Nanobody mutations at the interface with bacterial dihydropteroate synthase

The target was a bacterial dihydropteroate synthase, with this sequence: MFVIGERINGMFRSVARAIRERDAAAIADLARRQVAAGAQALDLNTGPTGDDPAEVMTWLVQTVQEAVDVPLSMDSPKPAVVAAGLRACRGRAIINSTTGARERLDALLPLAQEFGASLIALTIDERGIPRNAAARAEIALGIVAAAVEAGLPTDRLYLDPIVLPVSAAQDQCREALEAIGAFRSLCQPPPHILIGLSNVSQGAPNRPLINRTYLVMAMALGVDAAIADPLDRDLMDALRTASILLNQEIYAEGYLQPQPAA

The starting nanobody, numbered sequentially along its chain, was: QVQLVESGGGLVQPGGSLRLSCVDSRSLLSDYPTNWYRQAPGKERELVAALFTEGMPIYADSVKGRFTISRDNAKNTVYLQMRDLKPEDTAVYYCNLGGRSGSPDGPWGQGTQVTVSS

The two are predicted to dock like this:
Amino acid sequence: MFVIGERINGMFRSVARAIRERDAAAIADLARRQVAAGAQALDLNTGPTGDDPAEVMTWLVQTVQEAVDVPLSMDSPKPAVVAAGLRACRGRAIINSTTGARERLDALLPLAQEFGASLIALTIDERGIPRNAAARAEIALGIVAAAVEAGLPTDRLYLDPIVLPVSAAQDQCREALEAIGAFRSLCQPPPHILIGLSNVSQGAPNRPLINRTYLVMAMALGVDAAIADPLDRDLMDALRTASILLNQEIYAEGYLQPQPAA
Amino acid sequence: QVQLVESGGGLVQPGGSLRLSCVDSRSLLSDYPTNWYRQAPGKERELVAALFTEGMPIYADSVKGRFTISRDNAKNTVYLQMRDLKPEDTAVYYCNLGGRSGSPDGPWGQGTQVTVSS
């Protein structure tokens, strides 16, 4: 299970303040805490900012990569901001995200190739909202076809079924899960399957419970990556337990026992 | 710094209509998902509608078919068009910016009161 830590995001007040003040120590600390908690990559999102978002993304990449040595996900709706992050990144990078829309694929597939980056692709396109798992799979097939045409290896493609909030789109929680199964059948070897987990609980109480429950359900269906909060200990314990129960990790005595100093 | 301002609330009779507006003076609404929440007296704040990435709208079941979320990029404004209003819709309505791909909620506005009086 590949975990991308979600916490370096300018939507959080403390991160927005750190960005505004260029508080590198606060960003570096948050990066280290997420990696220490089990994140294998970090998502970087400028949030709404008064500064040039390309400059903010560059600063975030520079700051984070001095603190930790993990892949960095460039999370922006603007290809220019993604490109700024890719240019600043010394290590492996992830583009977050394209869609199935032709204009976005044409902008982002060349960047993925130029920088050797992985690509997250949301299964939505110009036709609007996918109504069910089959509609998501149809869009996913179009994304796979475009990636193959562009020469992107399937092990650098992450298909996202689009997790929607239970509080407003309850029926879509199941449809996103069913799309995971459909994505696994699209090609051999299958591309990676990724969810933005925290969206399932947007606007609902008991977000930690909803998030860890949904993650375990998604893992059972074959999801292999998530953008999630690694600082949620119960979530990470559920993830480790589910990995063992799915025979993806060898059972060992004390797999949840406290270890000396982390 | 983002400053969201809601407007358009008021007193209306059942069956009536209102259009709420959410404006960011900093011109950032087009880059991020924008959400409408409401909070009735003594209740938890609940998600009413969201305009997700690529302009994908979603609605709570209680308002589907009656409420429409839209965006006017030229005015940097997100609207909530409310039709067939019911007493149960009485609440303070808030807009906020959301993150992408399940990111946490962004900044909040001050709210605008909607009262549906029988």
């Amino acid at each position: 299970m590949f975990v991308i830590g979600e916490r370096i995001n300018g939507m959080f007040r403390s991160v927005a303040r750190a960005i505004r003040e260029r508080d590198a120590a606060a960003i570096a600390d948050l990066a280290r805490r997420q990696v220490a908690a089990g994140a294998q990559a970090l998502d970087l999102n400028t949030g709404p900012t008064g500064d040039d978002p390309a400059e903010v993304m560059t600063w975030l990449v520079q700051t984070v990569q001095e603190a930790v040595d993990v892949p960095l996900s460039m999370d922006s709706p603007k290809p220019a901001v993604v490109a700024a992050g890719l240019r600043a990144c010394r290590g492996r990078a992830i583009i977050n995200s394209t869609t199935g829309a032709r204009e976005r694929l044409d902008a982002l597939l060349p960047l993925a190739q130029e920088f050797g980056a992985s690509l997250i692709a949301l299964t939505i396109d110009e036709r609007g909202i996918p109504r069910n798992a089959a509609a998501r799979a149809e869009i996913a097939l179009g994304i796979v076809a475009a990636a193959v045409e562009a020469g992107l290896p399937t092990d650098r493609l992450y298909l996202d079924p689009i997790v929607l909030p239970v509080s407003a789109a309850q029926d879509q929680c199941r449809e996103a899960l069913e799309a995971i199964g459909a994505f696994r059948s699209l090609c051999q070897p299958p591309p990676h399957i990724l969810i933005g987990l925290s969206n399932v609980s947007q606007g609902a109480p008991n977000r930690p419970l909803i998030n860890r429950t949904y993650l375990v359900m998604a893992m059972a269906l074959g999801v292999d990556a998530a953008i999630a909060d690694p600082l949620d200990r119960d979530l990470m314990d559920a993830l480790r337990t589910a990995s063992i129960l799915l025979n993806q990790e060898i059972y060992a005595e004390g797999y949840l026992q406290p270890q000396p100093a982390a | 710094q983002v400053q969201l301002v809601e407007s358009g609330g008021g007193l209306v009779q059942p069956g009536g209509s209102l259009r709420l507006s959410c404006v960011d003076s900093r011109s950032l609404l087009s880059d991020y998902p924008t959400n409408w929440y409401r909070q009735a007296p003594g209740k938890e704040r609940e998600l009413v509608a969201a305009l997700f990435t690529e302009g994908m709208p979603i609605y709570a079941d209680s308002v589907k078919g009656r409420f429409t979320i839209s965006r006017d990029n030229a005015k940097n404004t997100v609207y909530l068009q409310m039709r067939d209003l019911k007493p149960e819709d009485t609440a303070v309505y808030y807009c906020n910016l959301g993150g992408r791909s399940g990111s946490p909620d962004g900044p909040w506005g001050q709210g605008t009161q909607v009262t549906v009086s029988s």

All structures and effects described here were predicted by computation, and none was confirmed by experiment.

The first variant was F52Y, in CDR2, where the phenylalanine lay against the target's L164. The modelled interface improved, and this became the working design. The tyrosine kept L164 and also reached the target's I129, while the binder's P107 gained contact with target R13. Keeping the ring probably preserved the hydrophobic fit, with a hydroxyl added near the target's polar N199 and Q202.

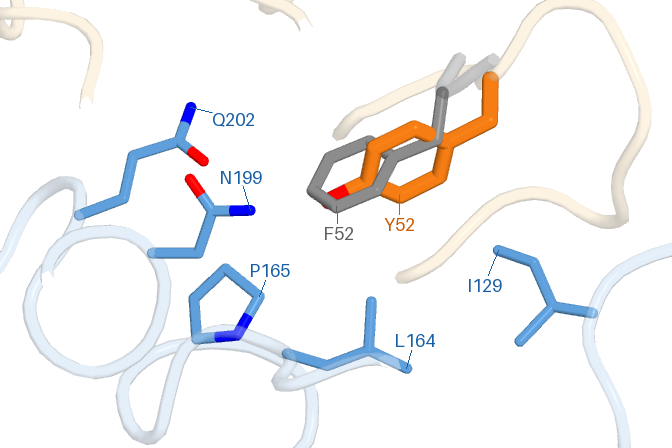
F52Y among target I129, L164, P165, N199 and Q202, with the old side chain gray, the new one orange and target residues blue. Only one of the repeated predictions is pictured each time, with dashes for its possible hydrogen bonds; a bond that most other predictions lack is treated as absent in the text.

P104D replaced a CDR3 proline that rested on the target's M11 and F12. It gave a predicted gain and was carried forward. The aspartate formed a salt bridge with target R207, and the binder's S103 and D105 took up contact with F12. The backbone of binder G102 traded a hydrogen bond to target N199 for one to E6, and Y37 and R100 each lost a contact. The charge pair was the likely benefit, though removing proline may also have let the loop resettle.

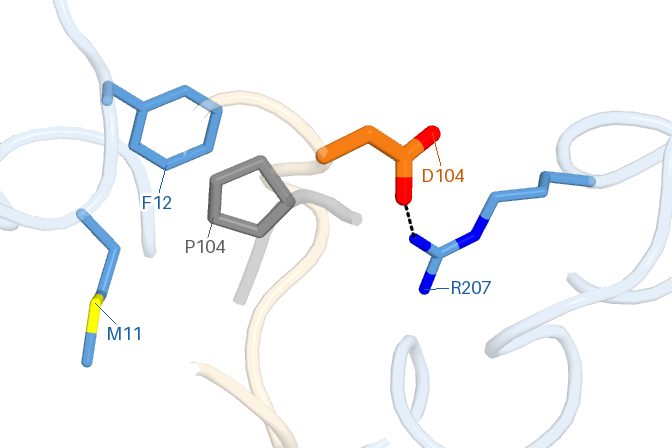
P104D with target M11, F12 and R207.

In CDR1, D31R changed an aspartate that formed a salt bridge with the target's K78. It was predicted to be severely damaging and was dropped. The arginine still lay against K78, putting like charges together, and the binder's Y32 lost contact with target M11. Turning an attraction into a repulsion was the likely cause.

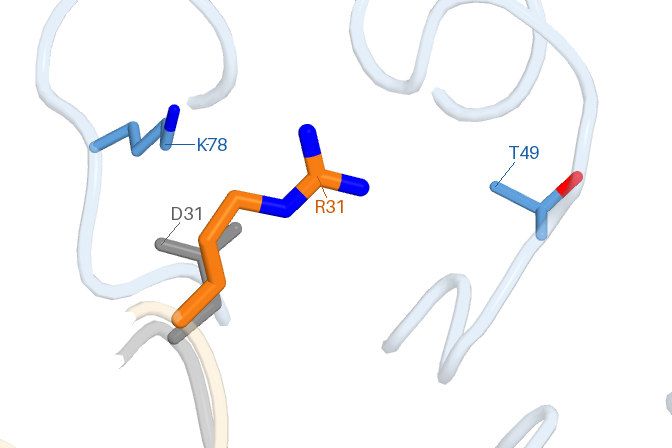
D31R with target T49 and K78.

Y32W+S103K altered CDR1 and CDR3 together. The binder's Y32 touched target M11, G47 and P48 and hydrogen bonded to the G47 backbone, while S103 lay against M11 and F12 and hydrogen bonded to the M11 backbone. The variant was expected to be a weaker binder and was set aside. Tryptophan kept the packing and added target N45, lysine touched only F12, and both hydrogen bonds disappeared. The binder's G102 and D105 also lost contacts. Well-placed hydroxyls may have mattered more than bulk, but the two mutations could not be judged separately.

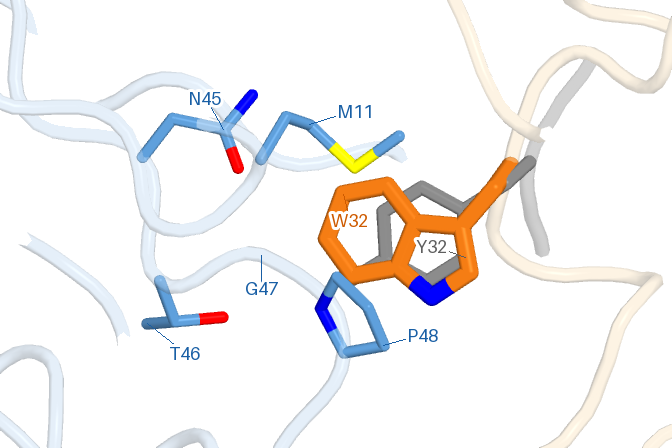
Y32W with target M11, N45, T46, G47 and P48.

M56G+D105E combined a CDR2 position that only grazed the target's I129 with a CDR3 aspartate that touched target F12 and R13 and hydrogen bonded to R13. The pair was predicted to be tolerated, without advantage, so the working design stayed unchanged. Glycine made faint contact with target G128 and I129, and glutamate kept F12 but lost R13. The binder's S101 gained a hydrogen bond to target N9 as G102 lost its bond to E6. The methionine and the R13 bonds both seemed dispensable, unless opposing effects cancelled.

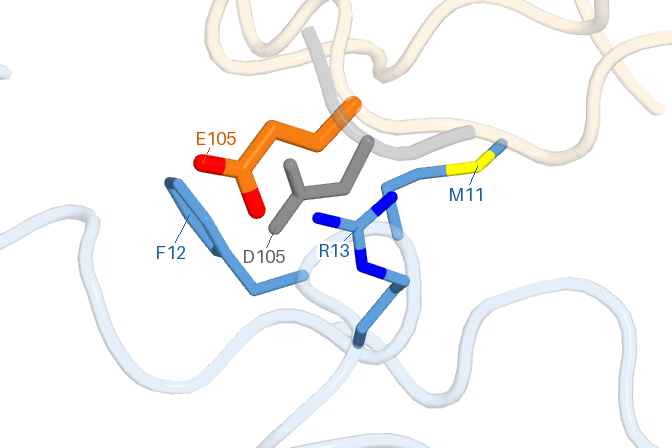
D105E with target M11, F12 and R13.

M56N+G98L changed the same methionine, at the edge of target I129, and a CDR3 glycine that brushed target M11. The result was a large predicted loss, and the variant was discarded. It could not be placed on the target reliably, so its contacts offered no explanation. Since position 56 had accepted glycine, suspicion fell on the leucine, which may have crowded the loop, although the asparagine could not be excluded.

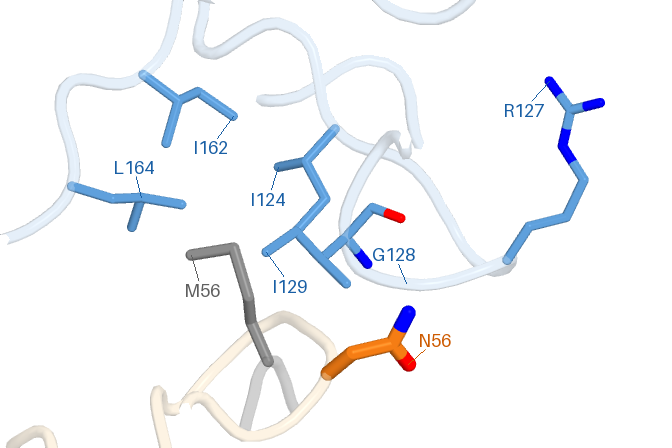
M56N near target I124, R127, G128, I129, I162 and L164, with the variant overlaid on the earlier design's pose.

G98V+G106F replaced two CDR3 glycines, each in slight contact with the target's M11. This was computed to be highly unfavorable and was not kept. Again no dependable binding arrangement emerged. Glycine allows tight spacing and backbone angles that larger residues resist, so these positions may have shaped the loop. Both variants with a side chain at 98 fared badly, but neither isolated it.

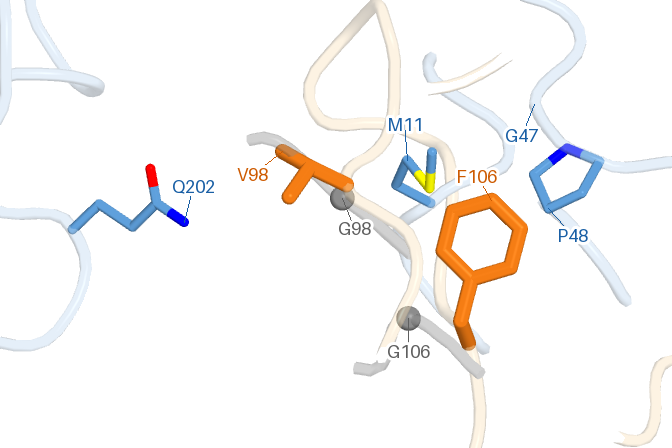
G98V and G106F near target M11, G47, P48 and Q202, with the variant overlaid on the earlier design's pose.

I58V shortened a CDR2 side chain that sat against the target's P165 and A168. The modelled interface was essentially as good as before, and isoleucine was retained. Valine kept A168 and touched L164 in place of P165, suggesting that this hydrophobic patch accepted either branched residue.

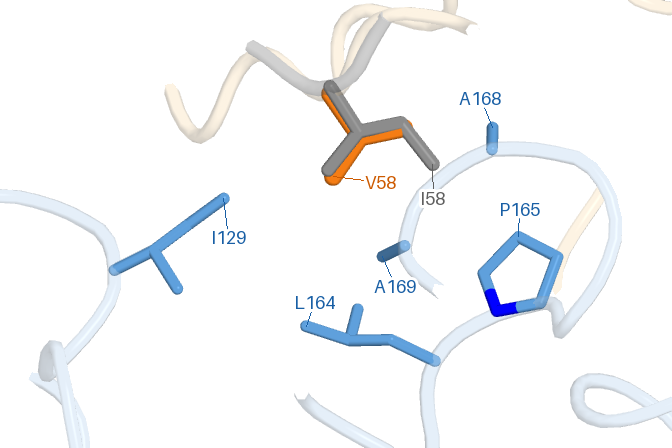
I58V with target I129, L164, P165, A168 and A169.

D31N+D105N turned two binder aspartates into amides, one paired with target K78 and the other in contact with target F12 and R13. The modelled interface deteriorated sharply, and both aspartates were kept. N31 only skimmed the target's P77 and K78, and N105 held F12 alone. The binder's G102 and S103 also lost contacts, while R100 gained a hydrogen bond to target S97. Because D105E had given up R13 without evident cost, the missing K78 salt bridge was the likelier cause, in line with D31R. The charge at 105 may have counted too.

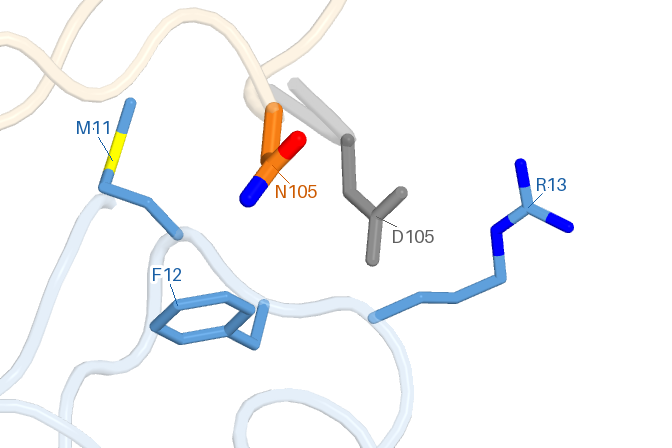
D105N with target M11, F12 and R13.

S101R+S103F enlarged two CDR3 serines. The binder's S101 hydrogen bonded through its backbone to target R207, and S103 engaged target M11 and F12. The pair was computed to be unfavorable and was left behind. Arginine touched target S198 and formed salt bridges with E6 and D229, but also came close to the positive R207. Phenylalanine found no stable contact, and the bond from binder G102 to E6 was lost. The new salt bridges apparently could not offset the repulsion, the loss of S103, or both.

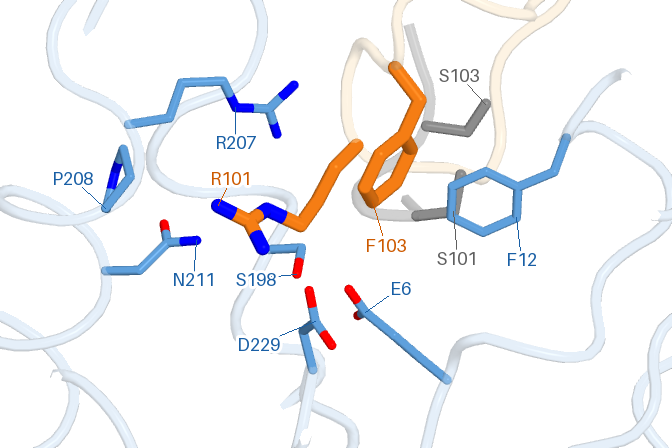
S101R and S103F with target E6, F12, S198, R207, P208, N211 and D229.

L28F+R100Y put aromatic rings at a CDR1 position touching the target's P48 and a CDR3 position touching its N199. The variant was predicted to be advantageous and became the working design, alongside F52Y and P104D. Phenylalanine covered both P48 and T49 of the target, and the tyrosine's backbone hydrogen bonded to N199. Broader packing over the proline or better seating of CDR3 could explain the gain, but neither mutation was tested alone.

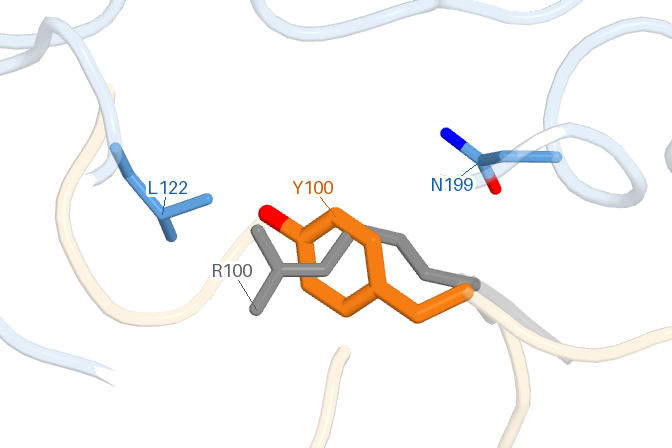
R100Y with target L122 and N199.

D104S removed the CDR3 carboxylate that paired with the target's R207. A predicted loss followed, so aspartate stayed. Serine had no persistent target contact, and hydrogen bonds from binder Y52, G102 and S103 to target Q202, E6 and M11, respectively, were lost. New packing by binder L97 and Y100 did not compensate. With both proline and serine computed to be inferior, the charge itself probably anchored the loop.

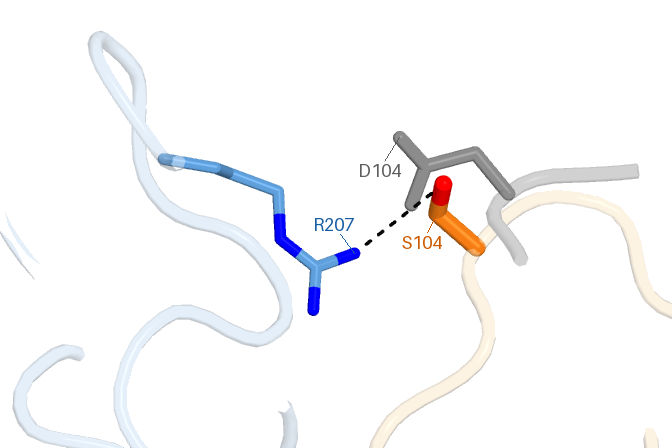
D104S with target R207.

E54F replaced a CDR2 glutamate that lay against the target's I124. The predicted effect was neutral, and the mutation was not adopted. The ring touched target T99 and L122 instead, apparently exchanging one contact area for another of similar value.

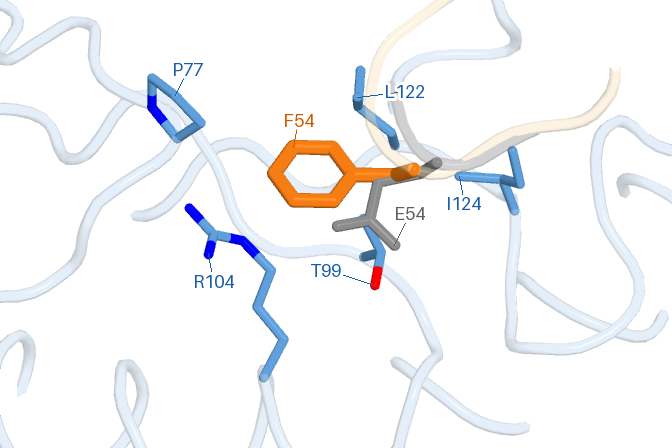
E54F with target P77, T99, R104, L122 and I124.

G99K+S101L changed a CDR3 glycine loosely adjoining target N199 and Q202, and the serine whose backbone bonded to target R207. The variant was expected to be a much weaker binder and was rejected. Lysine lay only loosely by the target's E6, N9, M11 and F12, while leucine touched I129 and L164 and bonded through its backbone to N199. The binder's Y52 lost target L164, and framework L47 lost P165 and Q202. The larger side chains, singly or together, seemed to have shifted the binder and displaced established contacts.

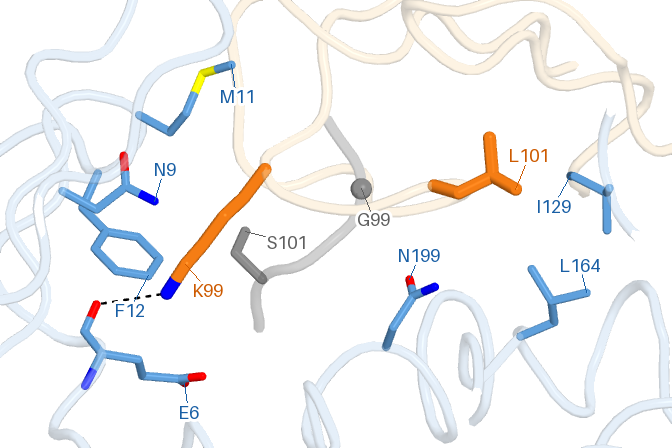
G99K and S101L with target E6, N9, M11, F12, I129, L164 and N199, with the old binder overlaid on the new pose.

The best design overall was L28F+F52Y+R100Y+P104D, a large predicted gain over the start with a confidently modelled interface. Its sequence was: QVQLVESGGGLVQPGGSLRLSCVDSRSFLSDYPTNWYRQAPGKERELVAALYTEGMPIYADSVKGRFTISRDNAKNTVYLQMRDLKPEDTAVYYCNLGGYSGSDDGPWGQGTQVTVSS

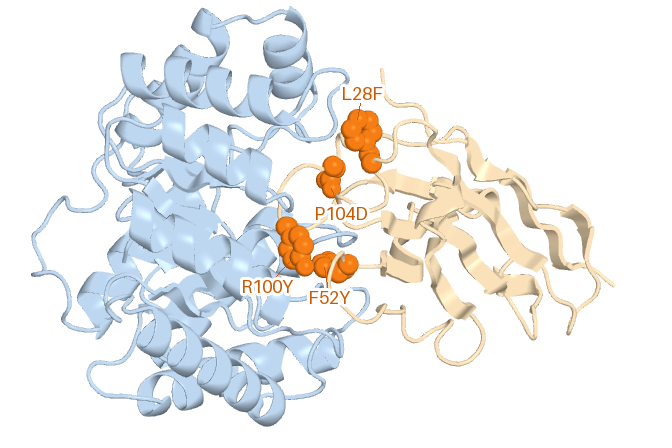
The final complex, with the target pale blue, the binder pale orange and side chains that differ from the start as orange spheres.

The predictions favored acidic residues at binder positions 31 and 104, opposite the target's K78 and R207, and these had the clearest support. They also favored tyrosine at 52, which in the final design touched target I129 and L164 and hydrogen bonded to N199 and Q202. Binder F28 and Y100 were favored as a pair. Binder Y32 and S103 supplied hydrogen bonds to the target backbone at G47 and M11, although their replacements were only tested with other mutations. Framework L47 and a branched hydrophobic residue at 58 covered the target's patch around P165 and A168, while binder N35 and Y37, never varied, bonded to Q202. Positions 54, 56 and 105 allowed some latitude.

The predictions argued against neutralizing either key aspartate or placing a positive charge beside target K78. They also disfavored every variant that enlarged the binder's CDR3 glycines at 98, 99 and 106 or its serines at 101 and 103, so although none of those mutations was isolated, these positions appeared best kept small.